# Side-chain swaps in a minibinder against a KIBRA-like protein

The surface covered by this 92-residue minibinder came from two parts of a KIBRA-like protein from Eumetazoa: a segment mixing charged and hydrophobic side chains, and a later stretch rich in leucine and glutamine. All structures and binding effects described here were computed, not measured.

Target sequence: MRRSSSHGEVPLPDGWEKGVDSAGRTYFIDHVNKNTTWIDPRDRLTKPMTFADCVADELPFGWEEITDACNRTYYIDHNTGSTHLKDPRRQWQTEQEQMLKDYLMVSQNNNLQAKQDALIMKQQKLHLAEKEVLQN

Starting binder sequence: PTVPERAAEKMKEAIHLPTPAGQIRAIREVARALRADPDRDDFKINIAIRLERAARDAEAEPSEEKGVQFLMAVIFIRGGVIRREVERKAAQ

Computed backbone of the complex, before any changes:
Amino acid sequence: MRRSSSHGEVPLPDGWEKGVDSAGRTYFIDHVNKNTTWIDPRDRLTKPMTFADCVADELPFGWEEITDACNRTYYIDHNTGSTHLKDPRRQWQTEQEQMLKDYLMVSQNNNLQAKQDALIMKQQKLHLAEKEVLQN
Amino acid sequence: PTVPERAAEKMKEAIHLPTPAGQIRAIREVARALRADPDRDDFKINIAIRLERAARDAEAEPSEEKGVQFLMAVIFIRGGVIRREVERKAAQ
């Protein structure tokens, strides 16, 4: 099983240690607060906190993309412990692609500020919808 | 204005620059300023790392589409900064 990582440049915080469980899974030990977690604490430095803040192929904090030996991809949400076969980013990526097409068509000299504001409002709308789902 | 607010303003200025190379250079300078802040926190470092990644990706495969993707990434990262700063001020 392969794990994607982007933390080669970022050291673990002071008081943290990486461990491996009996099944070979990596986990993290916070010796300061005496906790363990599956979530790499360095992710707070490299990942957005919500899907609304994601760009390109980013996953939010607590999410992990796993590609198995058969080249099948699945996603773990460590915040809830759930496993997903479908890419949770797909709808947001589709919206980004449409925004790119719209941006290219308008030639940018017309109402660029209005376009930026519209994108930020759409991002905020998704953020609020995401929070409502999590509260229920 | 706060450091993140100044960064957001510089990101806005950067996306209006005439060339992709100029835009990328300006965004790297924003990231450098965030890292250089003596009071930087995890949020400022998060923004810097993500801006640096966007710049790196845009340079790796230059094209009109990649240039627009870079601008959209900057716009979305900026949007997150603005939202976080509004929420932080409301909590004070």

At the start, binder helix 3 lay against target residues from R44 to E58. Helix 4 touched target D53 and V55 and residues from W92 to H127, while helix 1 reached target L112 and Q116. Each candidate carried swaps in the binder and was compared with the running best, initially the starting design.

## 1. I75→M and R83→L

In the presence of I75→M and R83→L, predicted binding to the target was diminished. In helix 4, methionine kept the isoleucine's packing against target Q116 and L119 and also reached Y103. Leucine, however, could not reproduce the salt bridge from binder R83 to target D53. That loss may have outweighed the added packing, though the swaps were not tested separately.

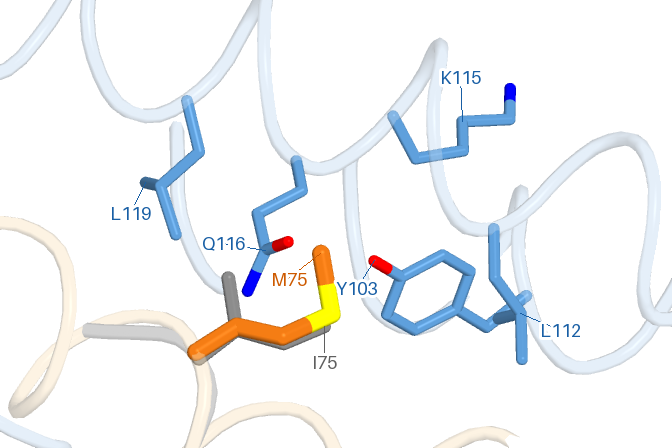
I75→M near target Y103, Q116 and L119, with the old side chain gray, the new one orange and target residues blue. These views use one predicted model apiece and draw its polar contacts as dashes; a bond that most other predictions lack is treated as absent in the text.

## 2. A73→L

When A73→L was modeled, the complex with the target was destabilized. The larger helix 4 side chain touched only target V55, as alanine had. Elsewhere, binder N46 gained a backbone hydrogen bond to the target, but binder R53 lost its salt bridge to target E58 and binder I75 left target L119. The extra bulk may have disturbed the fit without finding a new partner.

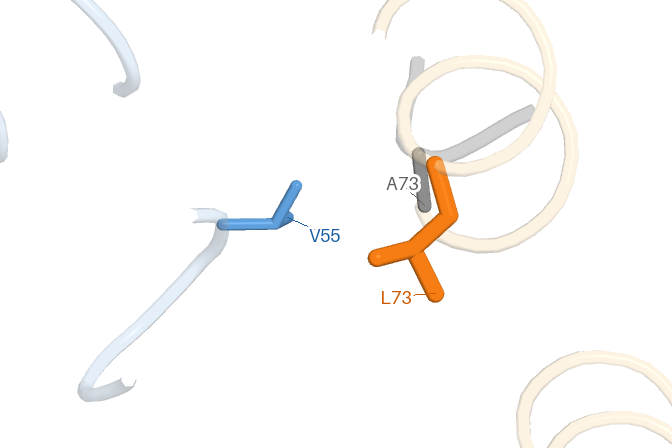
A73→L beside target V55.

## 3. K12→R and F76→P

Once the binder took on K12→R and F76→P, its predicted engagement with the target was severely impaired, and no reliable pose emerged. K12, in helix 1, had only grazed the target. F76, in helix 4, had nestled against target V55, W92, Q96, M99 and L119. Proline removes the aromatic ring and tends to break helices, making it the likelier cause.

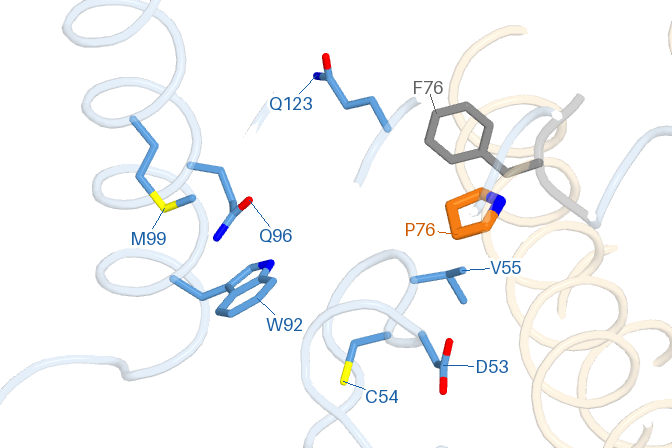
F76→P with target V55, W92, Q96 and M99.

## 4. L71→F and F76→H

The pairing of L71→F and F76→H greatly impaired predicted binding. Both lay in helix 4, where the new F71 reached target Y103 from a position that had lacked a steady partner. Histidine at 76 kept target V55 and Q96 but lost W92, M99, L119 and a backbone hydrogen bond to Q123. A smaller, more polar ring probably suited this greasy patch poorly.

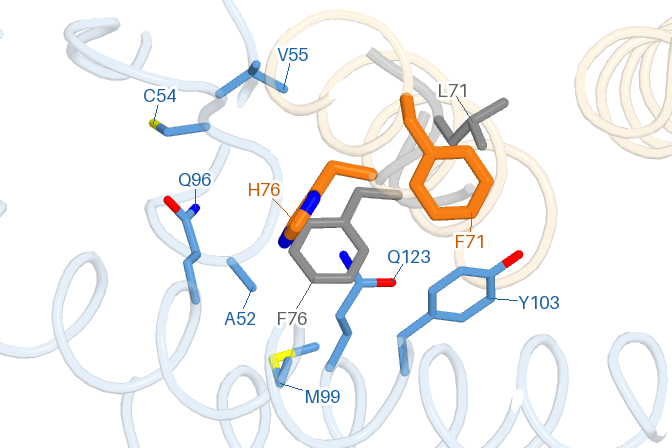
F76→H and L71→F among target V55, Q96, M99 and Y103.

## 5. R50→L and F76→W

R50→L with F76→W left the binder's predicted hold on the target far looser than that of the running best. The candidate had no dependable pose. R50, in helix 3, had packed against target T46 and P48, hydrogen-bonded to the D53 backbone and paired with E58. Leucine cannot supply those polar interactions, and tryptophan may have been too large for the F76 site, so either could have been responsible.

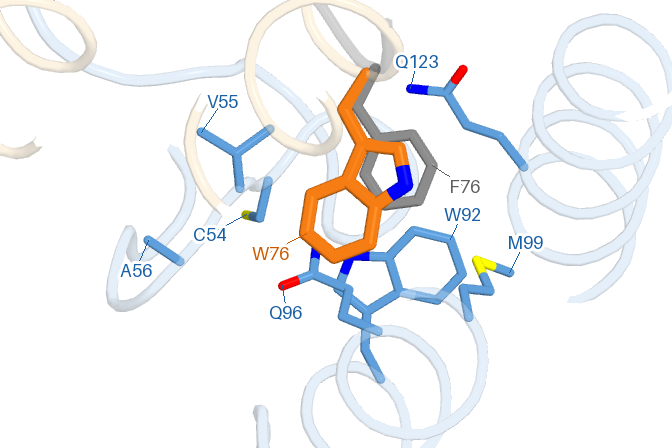
F76→W near target V55, W92 and M99, with the variant laid onto the earlier design's pose.

## 6. M72→K

When M72→K was introduced into the running best, predicted binding was weakened. The helix 4 methionine had rested on target L100 and L119, whereas lysine kept only L100. The pose shifted, and binder V68 came away from target L100 and L104. In this arrangement, a charged tip was probably a poor substitute for a hydrophobic side chain between leucines.

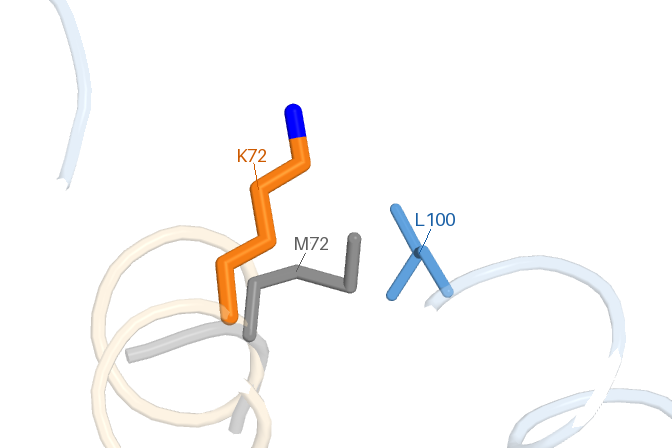
M72→K beside target L100, with the old binder laid onto the new pose.

## 7. R78→L

In the presence of R78→L, modeled binding appeared essentially unaffected. This helix 4 arginine had merely brushed target Q116 and I120, and leucine found no lasting partner. Binder I15 and H16 gained hydrogen bonds to target Q116, while binder F76 lost its bond to target Q123. These changes may have offset each other, and the swap was not kept.

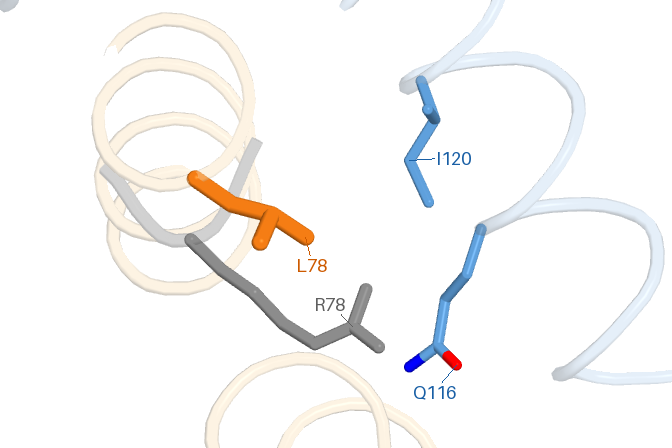
R78→L near target Q116 and I120.

## 8. R53→S and I77→F

When R53→S and I77→F were modeled, the complex was strongly destabilized and had no trustworthy pose. Serine, short and uncharged, could not replace the salt bridge from R53 in helix 3 to target E58. Phenylalanine added bulk in helix 4 where isoleucine had lightly touched target V55. Lost charge pairing, crowding or both could explain the result.

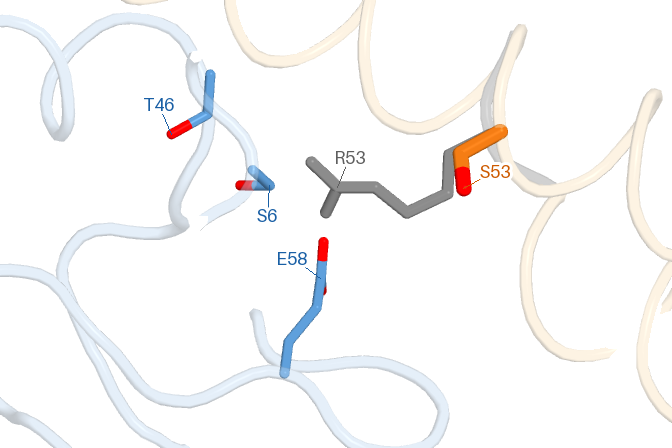
R53→S near target S6, T46 and E58, with the variant laid onto the earlier design's pose.

## 9. D57→R and Q69→K

Once the binder took on D57→R and Q69→K, its predicted engagement with the target was enhanced. Binder D57, in helix 3, had made no steady contact, but arginine there formed a salt bridge with the target's own D57. In helix 4, lysine packed against target L100, which glutamine had only skimmed. Binder R53 also traded its bridge to target E58 for packing on T46.

Replacing a negative charge with a positive one plausibly suited this acidic target loop, although both swaps may have contributed. This candidate became the running best.

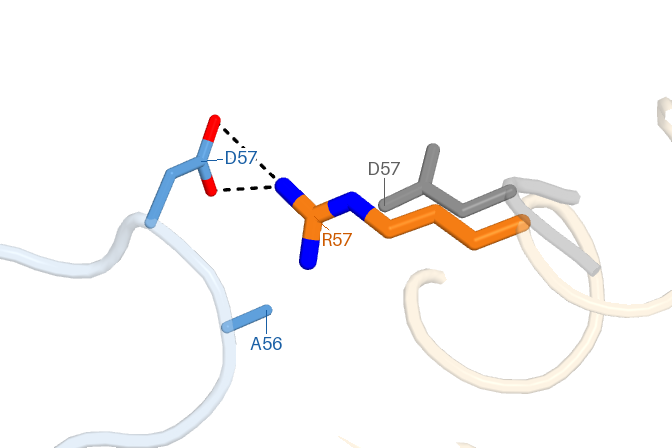
Binder swap D57→R facing target A56 and D57.

## 10. R50→N

R50→N hardly moved predicted binding. Asparagine gave up the arginine's salt bridge to target E58 and its hydrogen bond to the D53 backbone, making only glancing contacts. However, the pose shifted, and binder R78 took up a hydrogen bond to that same backbone. This rearrangement may have compensated, and the running best kept R50.

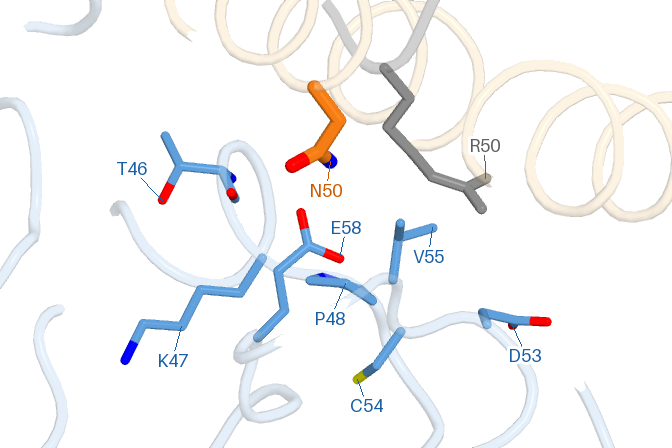
R50→N among target T46, P48, D53 and E58.

## 11. R57→Y

R57→Y left the predicted hold on the target looser than that of the running best. The salt bridge to target D57 disappeared, and the uncharged tyrosine found nothing steady to touch. Because this swap came alone, it supported the idea that binder R57 helped through charge pairing.

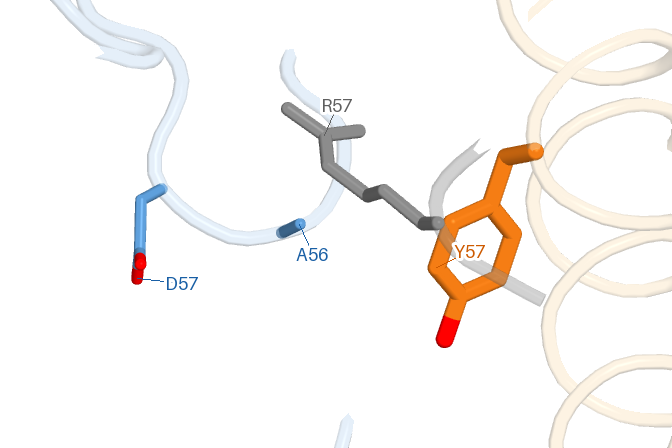
Binder swap R57→Y beside target A56 and D57.

## 12. R50→S

When R50→S was introduced into the running best, predicted binding was sharply weakened, with no convincing pose. Serine presumably could not reach target P48, D53 and E58 as arginine had. Yet asparagine had been tolerated, so the positive charge was not indispensable. Perhaps serine could not support the compensating shift, but the contacts did not settle this.

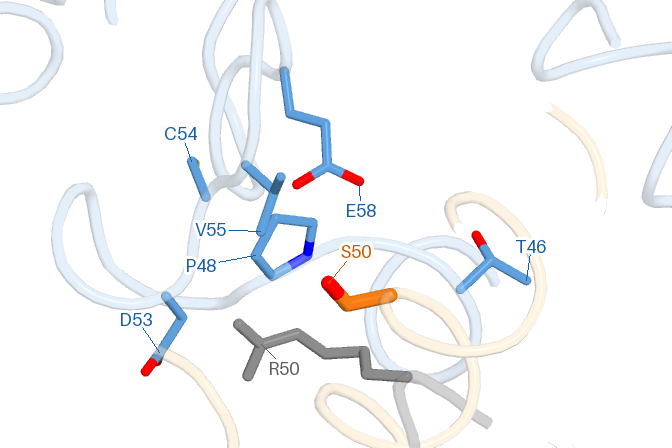
R50→S with target P48, D53 and E58.

## 13. R50→I and R53→L

In the presence of R50→I and R53→L, predicted binding was greatly diminished, and the binder's placement became uncertain. In the running best, R53 now hydrogen-bonded to target S6 and the T46 backbone and paired with E9, while R50 engaged target D53 and E58. Two hydrocarbon side chains could satisfy none of these polar partners, which probably left helix 3 poorly anchored.

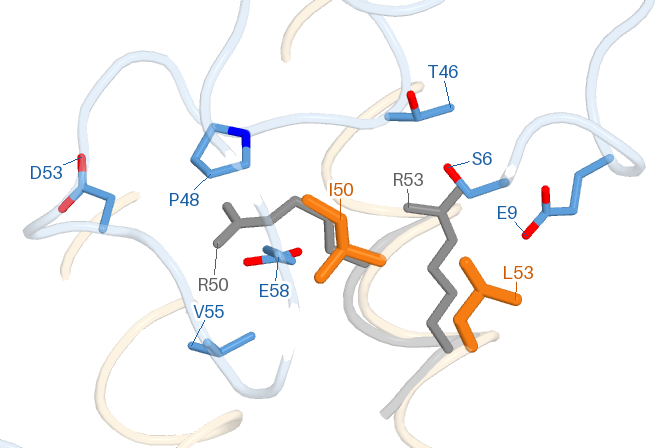
R50→I and R53→L near target S6, E9, D53 and E58, with the variant laid onto the earlier design's pose.

## 14. M72→K

When M72→K was modeled on the current running best, the complex was stabilized, and the swap was carried forward. Methionine had been packing on target M99 and L100, while lysine only grazed L100 and L104. In helix 1, binder I15 gained packing on target L104 and binder H16 on target S107.

The same swap had been unfavorable in candidate 6, before R57 and K69 were present and while M72 still touched target L119. Its effect thus seemed to depend on the surrounding fit, with the benefit here perhaps coming through helix 1.

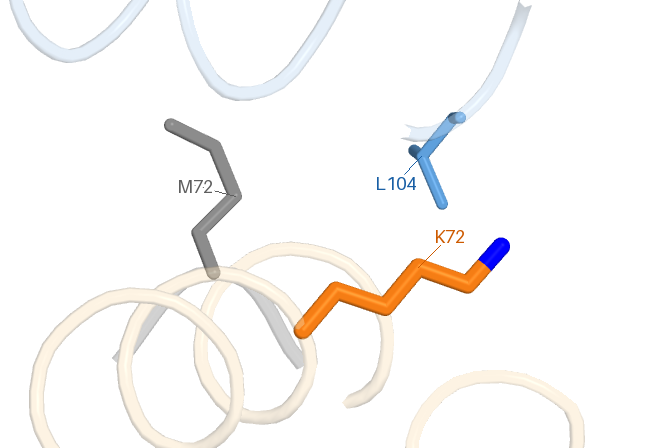
M72→K near target L104, with the old binder laid onto the new pose.

## 15. R53→K and F76→L

Once the binder took on R53→K and F76→L, its predicted engagement was impaired. Lysine preserved the charge but lost the arginine's contacts with target S6, E9 and T46. F76, by now lying against target M99, L100 and Y103, gave way to a leucine that touched only L100. Both swaps were chemically conservative, suggesting that reach and shape mattered at one or both positions.

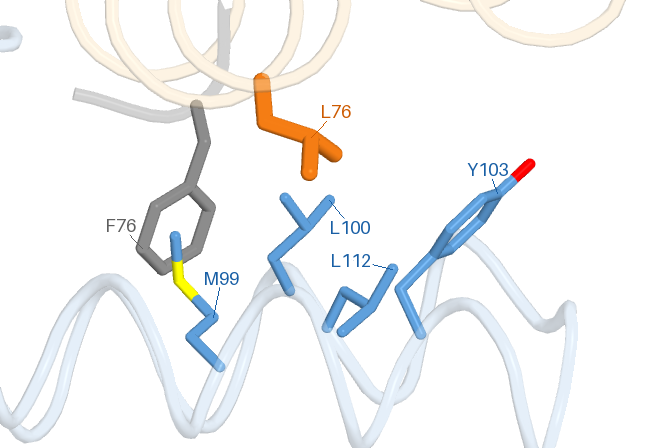
F76→L among target M99, L100 and Y103.

## 16. I45→T and I77→L

The combination of I45→T and I77→L impaired predicted binding. In helix 3, threonine still touched target L45, though with less hydrophobic surface to offer. In helix 4, leucine kept target V55 and Q96 but lost the isoleucine's contact with D53. Binder R56 also lost its salt bridge to target E9. Several small losses may have added up.

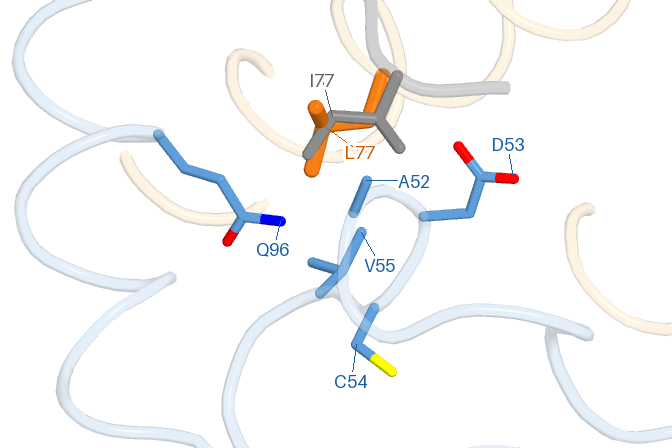
I77→L with target D53, V55 and Q96.

## 17. A73→L and V81→E

A73→L with V81→E left the predicted hold on the target tighter, making this the new running best. Alanine at 73 had by now only skimmed target V55 and L100, and leucine packed against both. It seemed to fill a gap, whereas in candidate 2 it had reached V55 alone.

Further along helix 4, glutamate touched target D53 as valine had, but brought like charges together. That contact offered no obvious reason for a gain. The leucine was the more plausible contributor, though neither swap was isolated in this background.

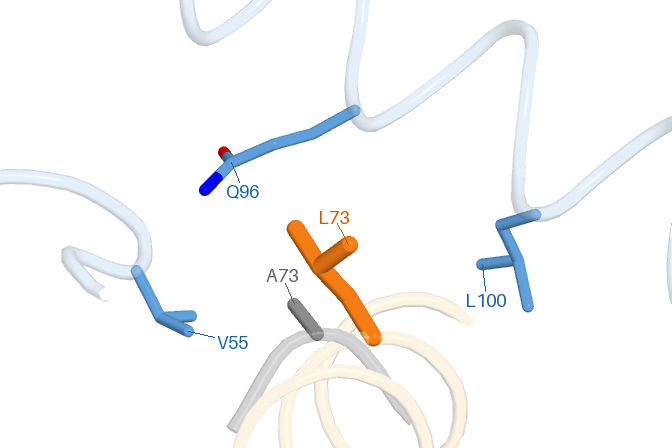
A73→L with target V55, Q96 and L100.

## 18. I49→N and R84→Y

When I49→N and R84→Y were introduced into the running best, predicted binding was drastically weakened, and no credible pose remained. I49, in helix 3, had packed against target E9 and T46, while R84, in helix 4, had formed a salt bridge with target D53. The swaps removed hydrophobic surface and a positive charge together, so their effects could not be separated.

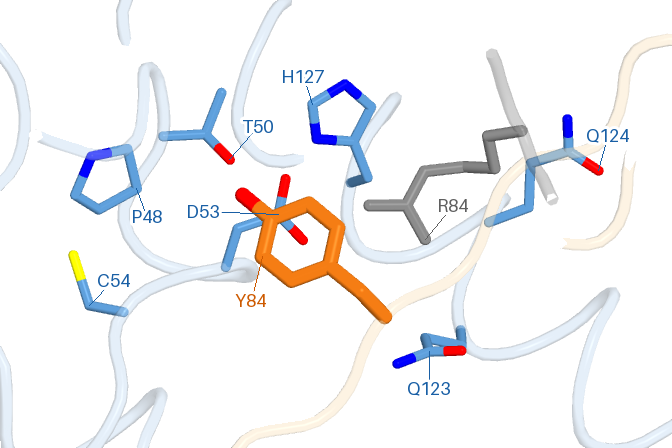
R84→Y near target P48, D53 and Q123, with the variant laid onto the earlier design's pose.

## 19. I77→V and E87→R

In the presence of I77→V and E87→R, both in helix 4, predicted binding was greatly diminished. Valine lost the isoleucine's packing against target D53, V55 and Q96 and touched W92 instead. Binder I49 also came away from target E9. Neither residue at 87 held a steady contact, which pointed to the shortened side chain at 77 without proving it responsible.

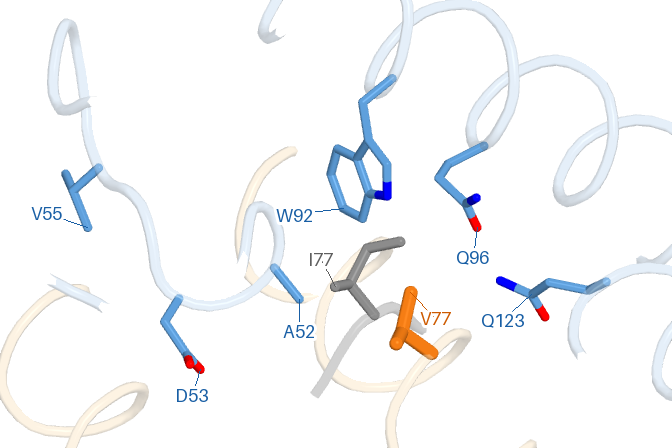
I77→V with target D53, V55, W92 and Q96.

## What this target wants from a binder

The best design overall was candidate 17, carrying D57→R, Q69→K, M72→K, A73→L and V81→E. Its predicted binding was far better than that of the starting design, and its interface was modeled with confidence.

Final binder sequence: PTVPERAAEKMKEAIHLPTPAGQIRAIREVARALRADPDRDDFKINIAIRLERAARRAEAEPSEEKGVKFLKLVIFIRGGEIRREVERKAAQ

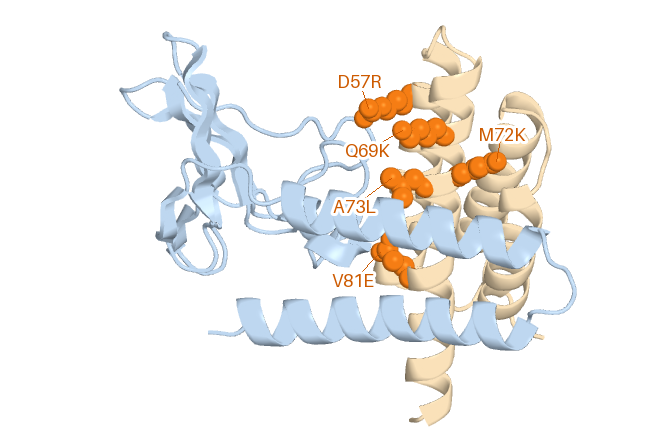
The whole final complex, with the target pale blue, the binder pale orange and side chains that differ from the start as orange spheres.

The predictions favored long, positively charged side chains facing the target's acidic residues. Binder R50 and R78 paired with target E58, R53 and R56 with target E9, R57 with target D57, and R84 with target D53. Single swaps gave the clearest support for R57 and R50, although asparagine was tolerated at 50 with a shifted pose. Binder N46 added hydrogen bonds to the backbone of target R44 and K47.

They also favored closely fitted hydrophobic side chains: binder F76 against target M99, L100 and Y103, I77 against target D53, V55 and Q96, and L73 against target V55 and L100. Binder I49 on target T46 and I15 on target Y103 and L104 extended this packing.

The changes to avoid, by these predictions, were serine at binder 50, tyrosine at 57, and replacements for R53, F76 or I77. Even conservative replacements at those last three positions fared worse, though always alongside a second swap. K72 and L73 belonged to improved candidates only after other changes were in place, so each was favored only within the fit around it.